Antibody variants against the UPF0235 protein ZRA01_07530

The target was ZRA01_07530, a small UPF0235 protein from Betaproteobacteria, and the binder was an antibody Fv.

Target sequence: MSWYAQAADGSLILTLHIQPGARKTEIAGLHGGALKIRLAAPPVDGKANAALLGFLAKTCGVSKSAVELISGDSSRAKRVRLRGADLDRVAGLAGD

Starting design: VH: QVQLQQSGPRLVRPSQTLSLTCAISGDSISNSRSAWNWIRQSPSRGLEWLGYTSAGRKQINDYAVSVKSRITVNPDTSRNQFTLQLNSVTPEDTALYYCARYSSEGGRVYWGQGTLVTVSS VL: QSALTQPASVSGSPGQSITISCTGTSSNIGGGYGVSWYQQHPDKAPKVLLYYDNKRPSGVSSRFSGSKSGNTASLTISGLQAEDQADYHCSSSGDVTALVFGGGTKLTVL

The site centred on the target's A8 and D9, a loop between strands bearing Q6 and S11. It extended over strand residues E68, I70, S71, R79 and R81, the loop from R83 to D86, and helical L87 and D88. Binder residues carry H: for the heavy chain or L: for the light chain, and target residues have no prefix. Numbering is sequential along each chain and follows no antibody scheme.

All structures were computed, as was every verdict on whether an edit strengthened binding, weakened it or left it alone; nothing was measured. Each round edited the running best and was compared with it.

In round 1, H:S34V was predicted to be helpful and became the running best. This CDR-H1 position only grazed Q6, whether as serine or valine, so the contacts did not explain the gain. Valine's branched side chain may have steadied the loop.

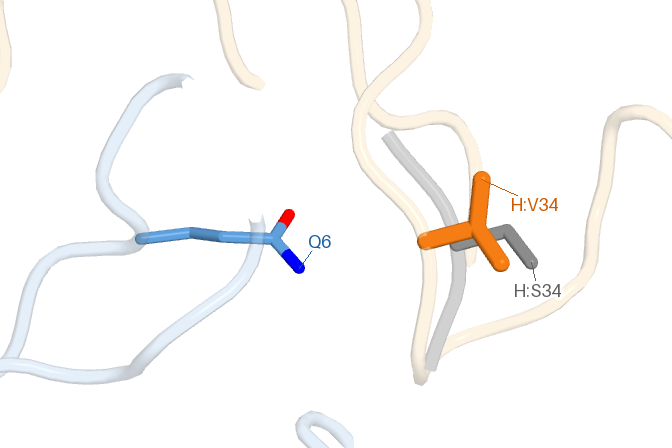
H:S34V near Q6, with the old side chain in gray, the new one in orange and target residues in blue. Only one of the repeated predictions is pictured each time, with dashes for its possible hydrogen bonds; only those that persist from model to model count as bonds in the text.

Round 2, H:S32I + L:Y52F, ranked far lower and was dropped. In CDR-H1, H:S32 had hydrogen bonded to D86 and lain against L87, bonding to it backbone to backbone. Isoleucine merely rested on D86. In CDR-L2, phenylalanine preserved the tyrosine's packing against R81 and R83. Elsewhere, L:T97 lost its backbone bond with A8. A bulky residue may have pushed CDR-H1 away from L87, but the pair left the blame unassigned.

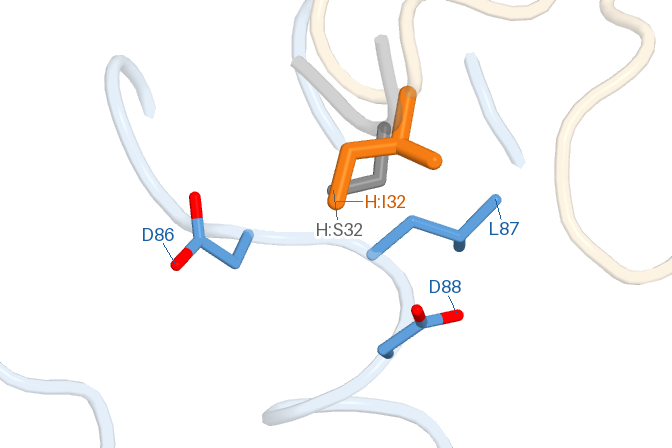
H:S32I with target residues D86, L87 and D88.

With H:R33Q + H:G107P in round 3, computed binding went down, and neither edit was kept. Glutamine retained the CDR-H1 arginine's hydrogen bond to the G84 backbone, although its packing moved from D86 to G84. H:107, in CDR-H3, made no lasting contact as glycine or proline. Nearby, H:S104 traded a bond to the A85 backbone for one to that of G10, suggesting that the rigid proline had reshaped the loop.

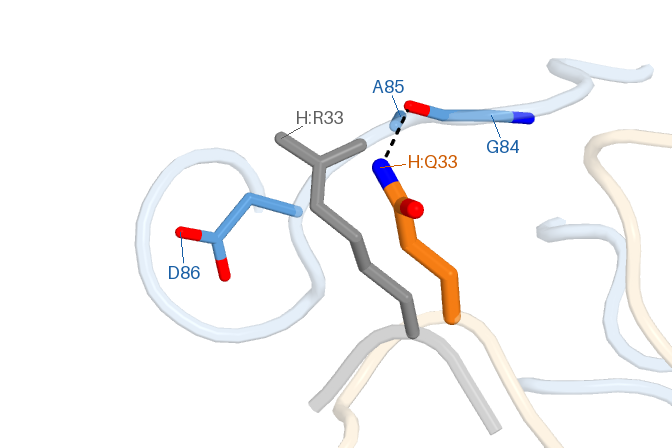
H:R33Q beside the target's G84, A85 and D86.

Round 4 combined H:S54D + H:Y102D, and the predicted effect was strongly negative. H:S54 in CDR-H2 had hydrogen bonded to Q6, while H:Y102 in CDR-H3 had leaned on D9. The variant could not be placed reliably on the target, so its contacts were unknown. Repulsion between a new carboxylate and D9 was one plausible cause. The running best stood.

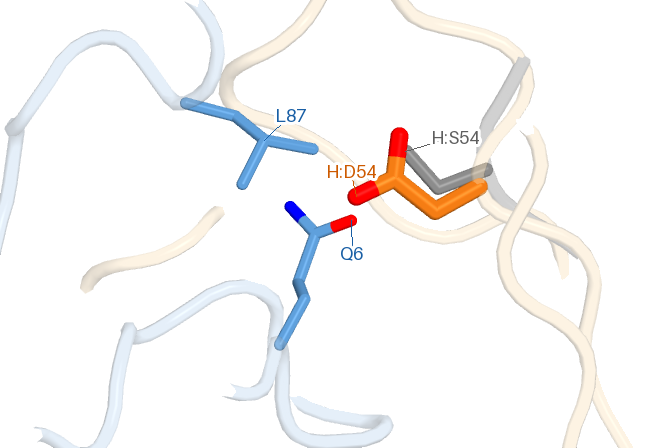
H:S54D near Q6 and L87, with the variant laid onto the earlier design's pose.

In round 5, H:R33A + H:A35I was predicted to be harmful and was set aside. Alanine gave up the arginine's bond to the G84 backbone and its packing on D86. Further along CDR-H1, H:A35 had touched A8, and the larger isoleucine also reached Q6 and G10, while H:S104 lost contact with G10. Either the missing bond or crowding near A8 could have been responsible.

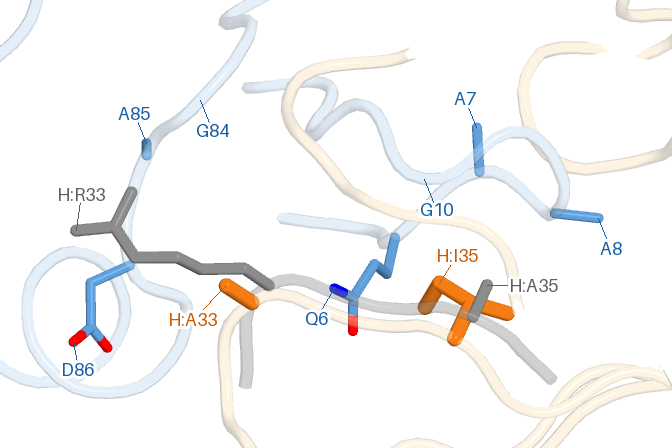
H:A35I and H:R33A with the target's Q6, A7, A8, G10 and G84 to D86.

Round 6, H:R33Q + L:Y33F, ranked about level with the running best and did not replace it. Glutamine kept both the G84 backbone bond and the packing on D86, suggesting that a long polar side chain could serve without a charge. In CDR-L1, the tyrosine had lain against I70, whereas phenylalanine met I13. This result cast suspicion on the proline in round 3, without isolating it.

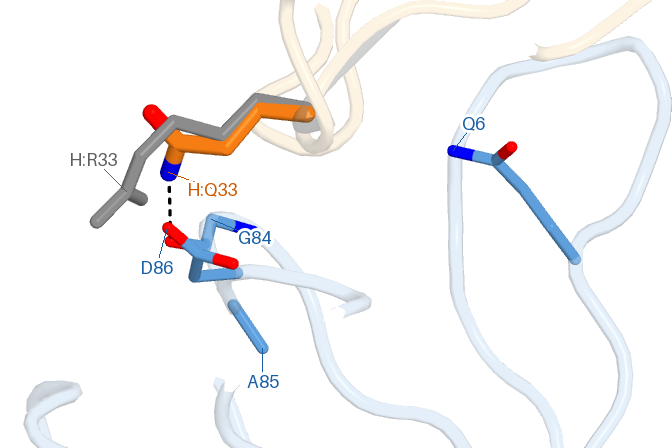
H:R33Q shown with Q6, G84, A85 and D86 of the target.

Computed binding went up in round 7 with H:I60L + L:G32E, and both edits were carried forward. In CDR-H2, leucine sat against L87 as isoleucine had, preserving a hydrophobic contact with a different shape. In CDR-L1, glycine had only skimmed E68, I70 and R81, and glutamate packed against E68 despite their like charges. A better fit at either position may have outweighed that repulsion, but the contacts offered no clear explanation.

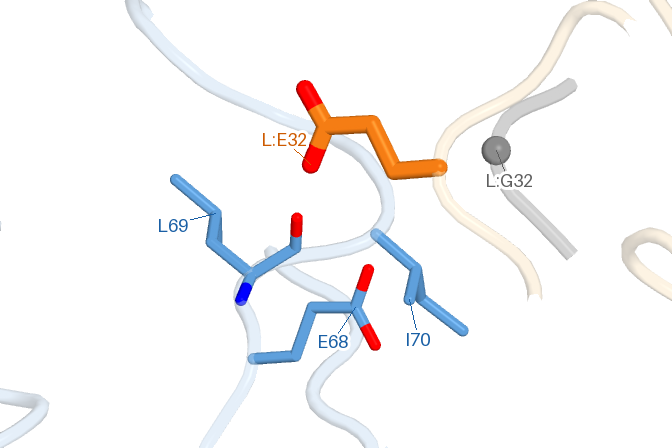
L:G32E next to target residues E68, L69 and I70.

Round 8, H:S103P + H:S104F, made the design far less likely to bind, by the model, and was discarded. In CDR-H3, H:103 went from brushing D9 to brushing G10. H:S104 had touched G10 and bonded to the G84 backbone through both its own backbone and its hydroxyl. Phenylalanine lost those bonds and pressed against Q6, G10 and L87. The binder shifted, and CDR-H1 lost its bonds to L87 and G84, as though the ring could not fit the original pose.

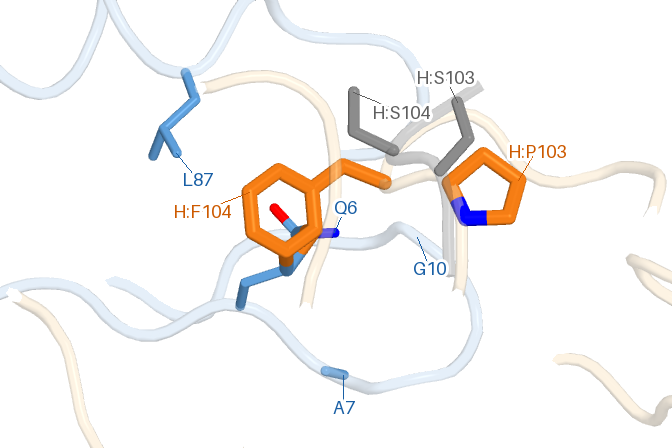
H:S104F and H:S103P near Q6, A7, G10 and L87, with the old binder laid onto the new pose.

H:N37F + H:Y102K, in round 9, ranked far lower and was not kept. H:N37 in CDR-H1 had touched A8 and hydrogen bonded to its backbone, which a phenylalanine side chain cannot do. Lysine might have seemed a natural partner for D9, where the tyrosine had rested, but no dependable pose emerged to show such a pairing. Either edit could have disrupted the fit around this loop.

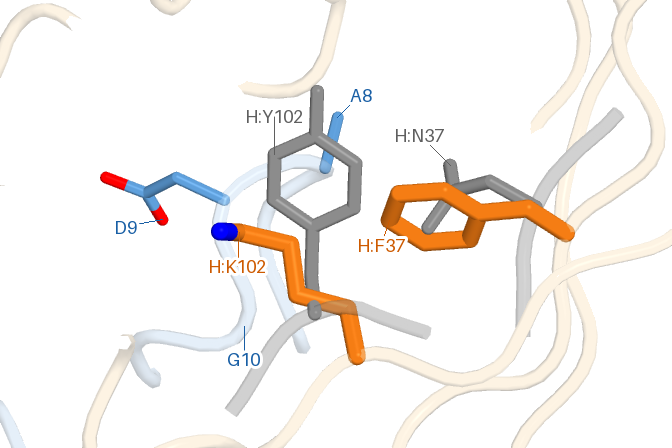
H:Y102K and H:N37F around the target's A8, D9 and G10.

For round 10, H:Y102T + L:G94I, the predicted effect was large and negative, leaving the running best unchanged. Threonine still touched D9 and added a bond to the A8 backbone. In CDR-L3, the backbone of L:G94 had bonded to R81, but isoleucine made no stable contact, and R81 bonded to the L:E32 backbone instead. The new bonds apparently could not make up for losing the aromatic ring, the glycine's flexibility, or both.

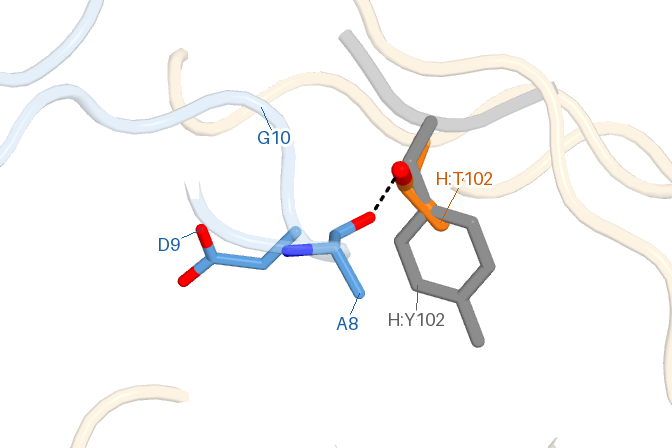
H:Y102T with target residues A8, D9 and G10.

Round 11 paired H:Y102W + L:D95E, and computed binding fell steeply. Tryptophan lay against D9 just as tyrosine had. In CDR-L3, the aspartate's faint contact with R79 disappeared with glutamate, while L:V96 gained contact with I13 and L:Y33 left I70. These modest changes did not account for so large a loss. Neither edit was retained.

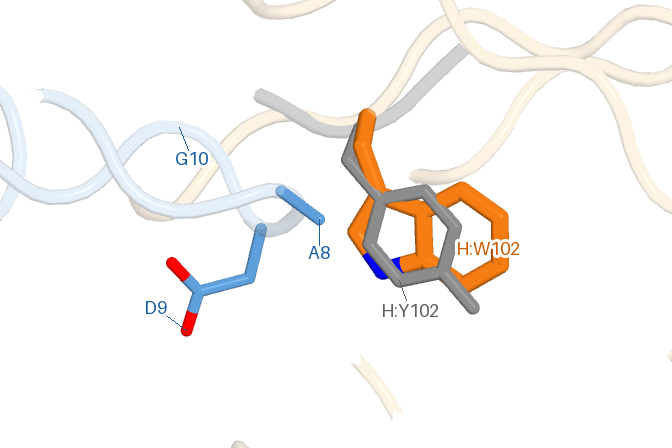
H:Y102W beside A8, D9 and G10 of the target.

In round 12, H:S32G was predicted to be harmless, though it was not adopted. Glycine lost the serine's bond to D86 and its packing on D88, but kept the backbone bond with L87. The isoleucine of round 2 had lost that bond as well. Together, these variants suggested that a close backbone approach mattered more here than the hydroxyl.

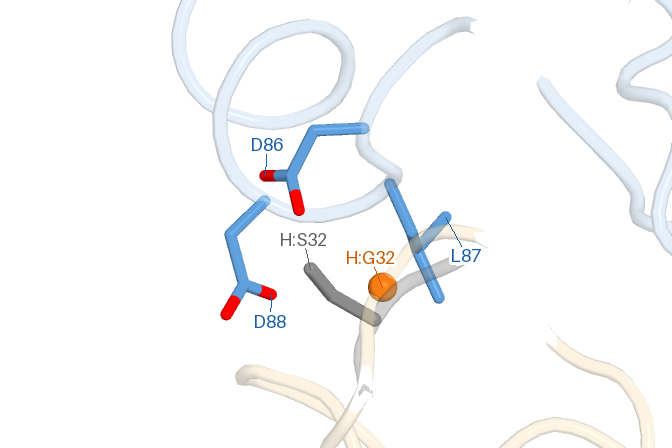
H:S32G near the target's D86, L87 and D88.

Round 13, H:G107M + L:L99M, ranked higher and became the running best. Where H:G107 had made no lasting contact, methionine reached D9. In CDR-L3, the other methionine took over leucine's packing against A8. Meanwhile, H:S104 gained contacts with S11 and R83 and lost its backbone-to-backbone bond with G84. Flexible, nonpolar side chains may have moulded well around A8 and D9, although neither edit was tested alone.

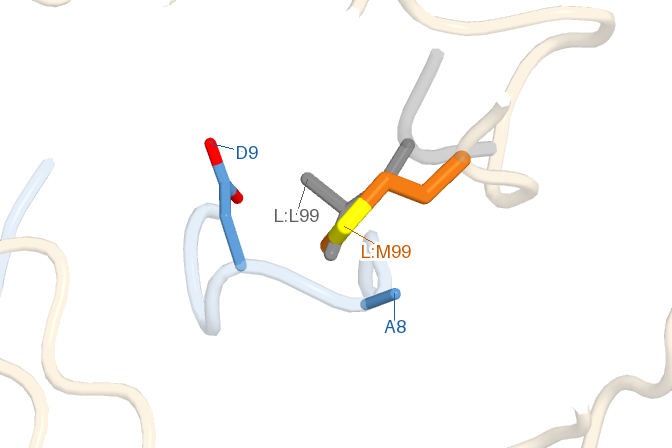
L:L99M with target residues A8 and D9.

H:Y102Q + L:E32W, in round 14, was predicted to be very harmful and went no further. It removed the ring resting on D9 together with the glutamate, which in this running best hydrogen bonded to S71. The variant had no trustworthy pose, so lost packing, a lost bond and tryptophan's bulk all remained possible causes.

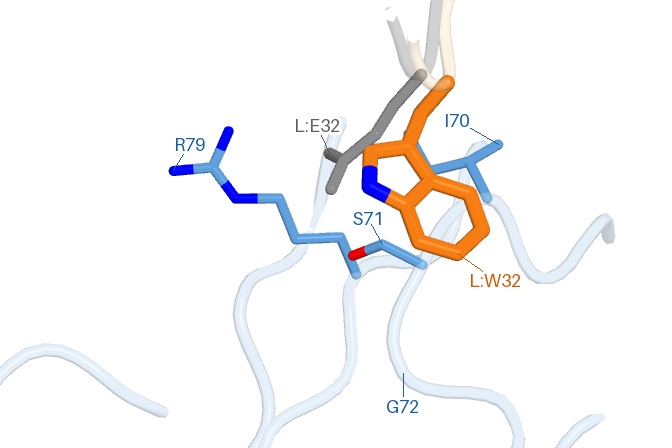
L:E32W near I70, S71, G72 and R79, with the variant laid onto the earlier design's pose.

In round 15, H:E105Y sent computed binding sharply down and was rejected. The CDR-H3 glutamate had scarcely reached G84. Tyrosine packed against D9, S11, R81 and R83 and formed a backbone bond with D9, but neighbouring H:S104 lost its hold on S11 and R83. The ring seemed to have displaced a better arrangement, showing why an edited residue's own contacts can mislead.

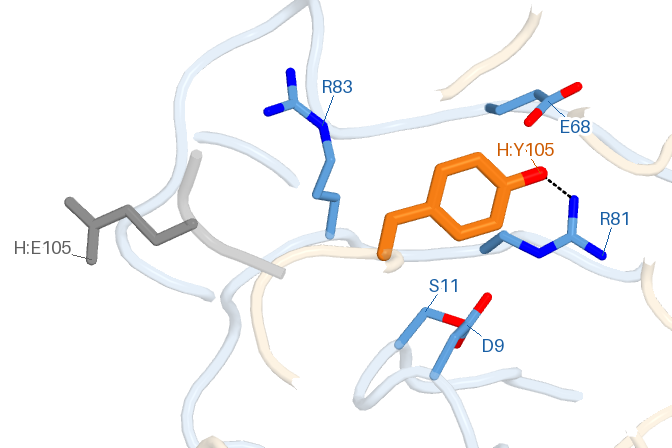
H:E105Y among D9, S11, E68, R81 and R83, with the old binder laid onto the new pose.

Round 16, L:K55N, left computed binding essentially unchanged, and the running best stayed. The CDR-L2 lysine had only brushed E68, and the shorter, neutral asparagine made no persistent contact. Any attraction between the opposite charges probably contributed little at this edge of the interface.

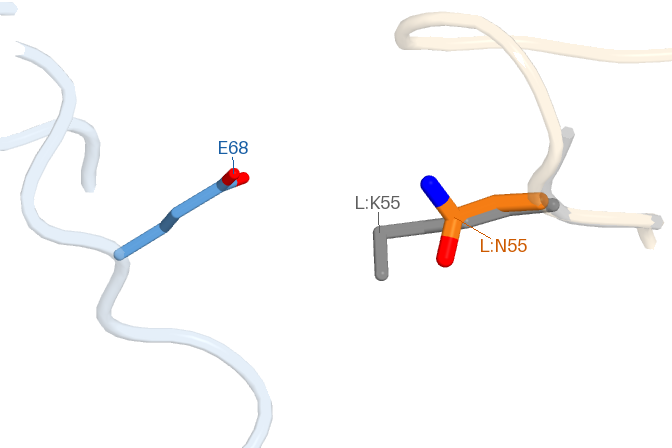
L:K55N and the target's E68.

With L:Y52L in round 17, the design was less likely to bind, by the model, so the tyrosine remained. In the running best, this CDR-L2 residue had hydrogen bonded to D9 and S11 while lying against R81 and R83. Leucine kept only the R83 contact. The position appeared to suit a flat ring alongside the arginines, with a hydroxyl to reach the polar groups.

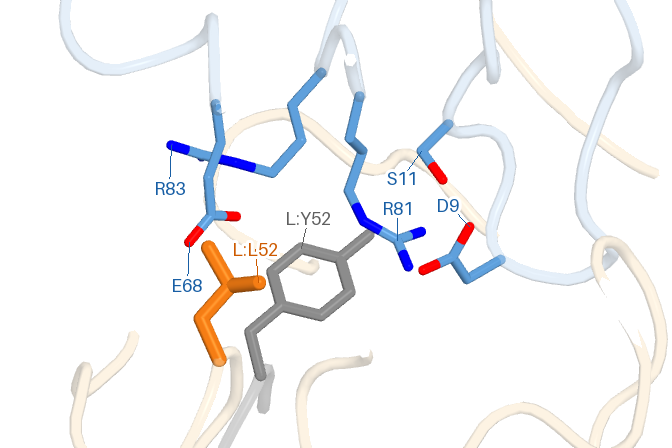
L:Y52L with target residues D9, S11, E68, R81 and R83.

The best design overall came from round 13 and carried H:S34V + H:I60L + H:G107M + L:G32E + L:L99M. It ranked far higher than the start, and its interface was predicted with confidence.

Final design: VH: QVQLQQSGPRLVRPSQTLSLTCAISGDSISNSRVAWNWIRQSPSRGLEWLGYTSAGRKQLNDYAVSVKSRITVNPDTSRNQFTLQLNSVTPEDTALYYCARYSSEGMRVYWGQGTLVTVSS VL: QSALTQPASVSGSPGQSITISCTGTSSNIGGEYGVSWYQQHPDKAPKVLLYYDNKRPSGVSSRFSGSKSGNTASLTISGLQAEDQADYHCSSSGDVTAMVFGGGTKLTVL

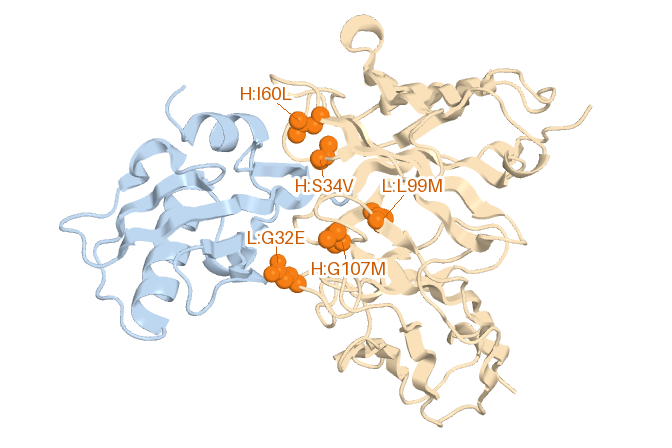
The final complex, with the target in pale blue, the binder in pale orange and side chains that differ from the start as orange spheres.

The predictions favored a binder that closely enclosed the target's A8 and D9. H:A35, H:W49, H:Y52 and L:M99 surrounded A8, while H:N37 and L:T97 hydrogen bonded to its backbone. H:Y102 and H:M107 packed against D9, and L:Y52 bonded to it while lying against R81 and R83. Tyrosine was preferred to leucine at L:52. It was also the safest choice at H:102, where every replacement ranked far lower, although always alongside another edit.

Around that core, the predictions favored preserving bonds to the target's backbone, with a small residue at H:32 for L87, arginine or possibly glutamine at H:33 for G84, and serine at H:104 for D9, S11 and G84. Valine was favored at H:34 on its own, whereas H:L60 with L:E32, and the two methionines, were supported only as pairs. L:55 tolerated losing its charge. The changes to avoid were tyrosine at H:105 and, less certainly because they came in pairs, bulky residues at H:32, H:35, H:37, H:104, L:32 or L:94, aspartate at H:54, and proline in CDR-H3.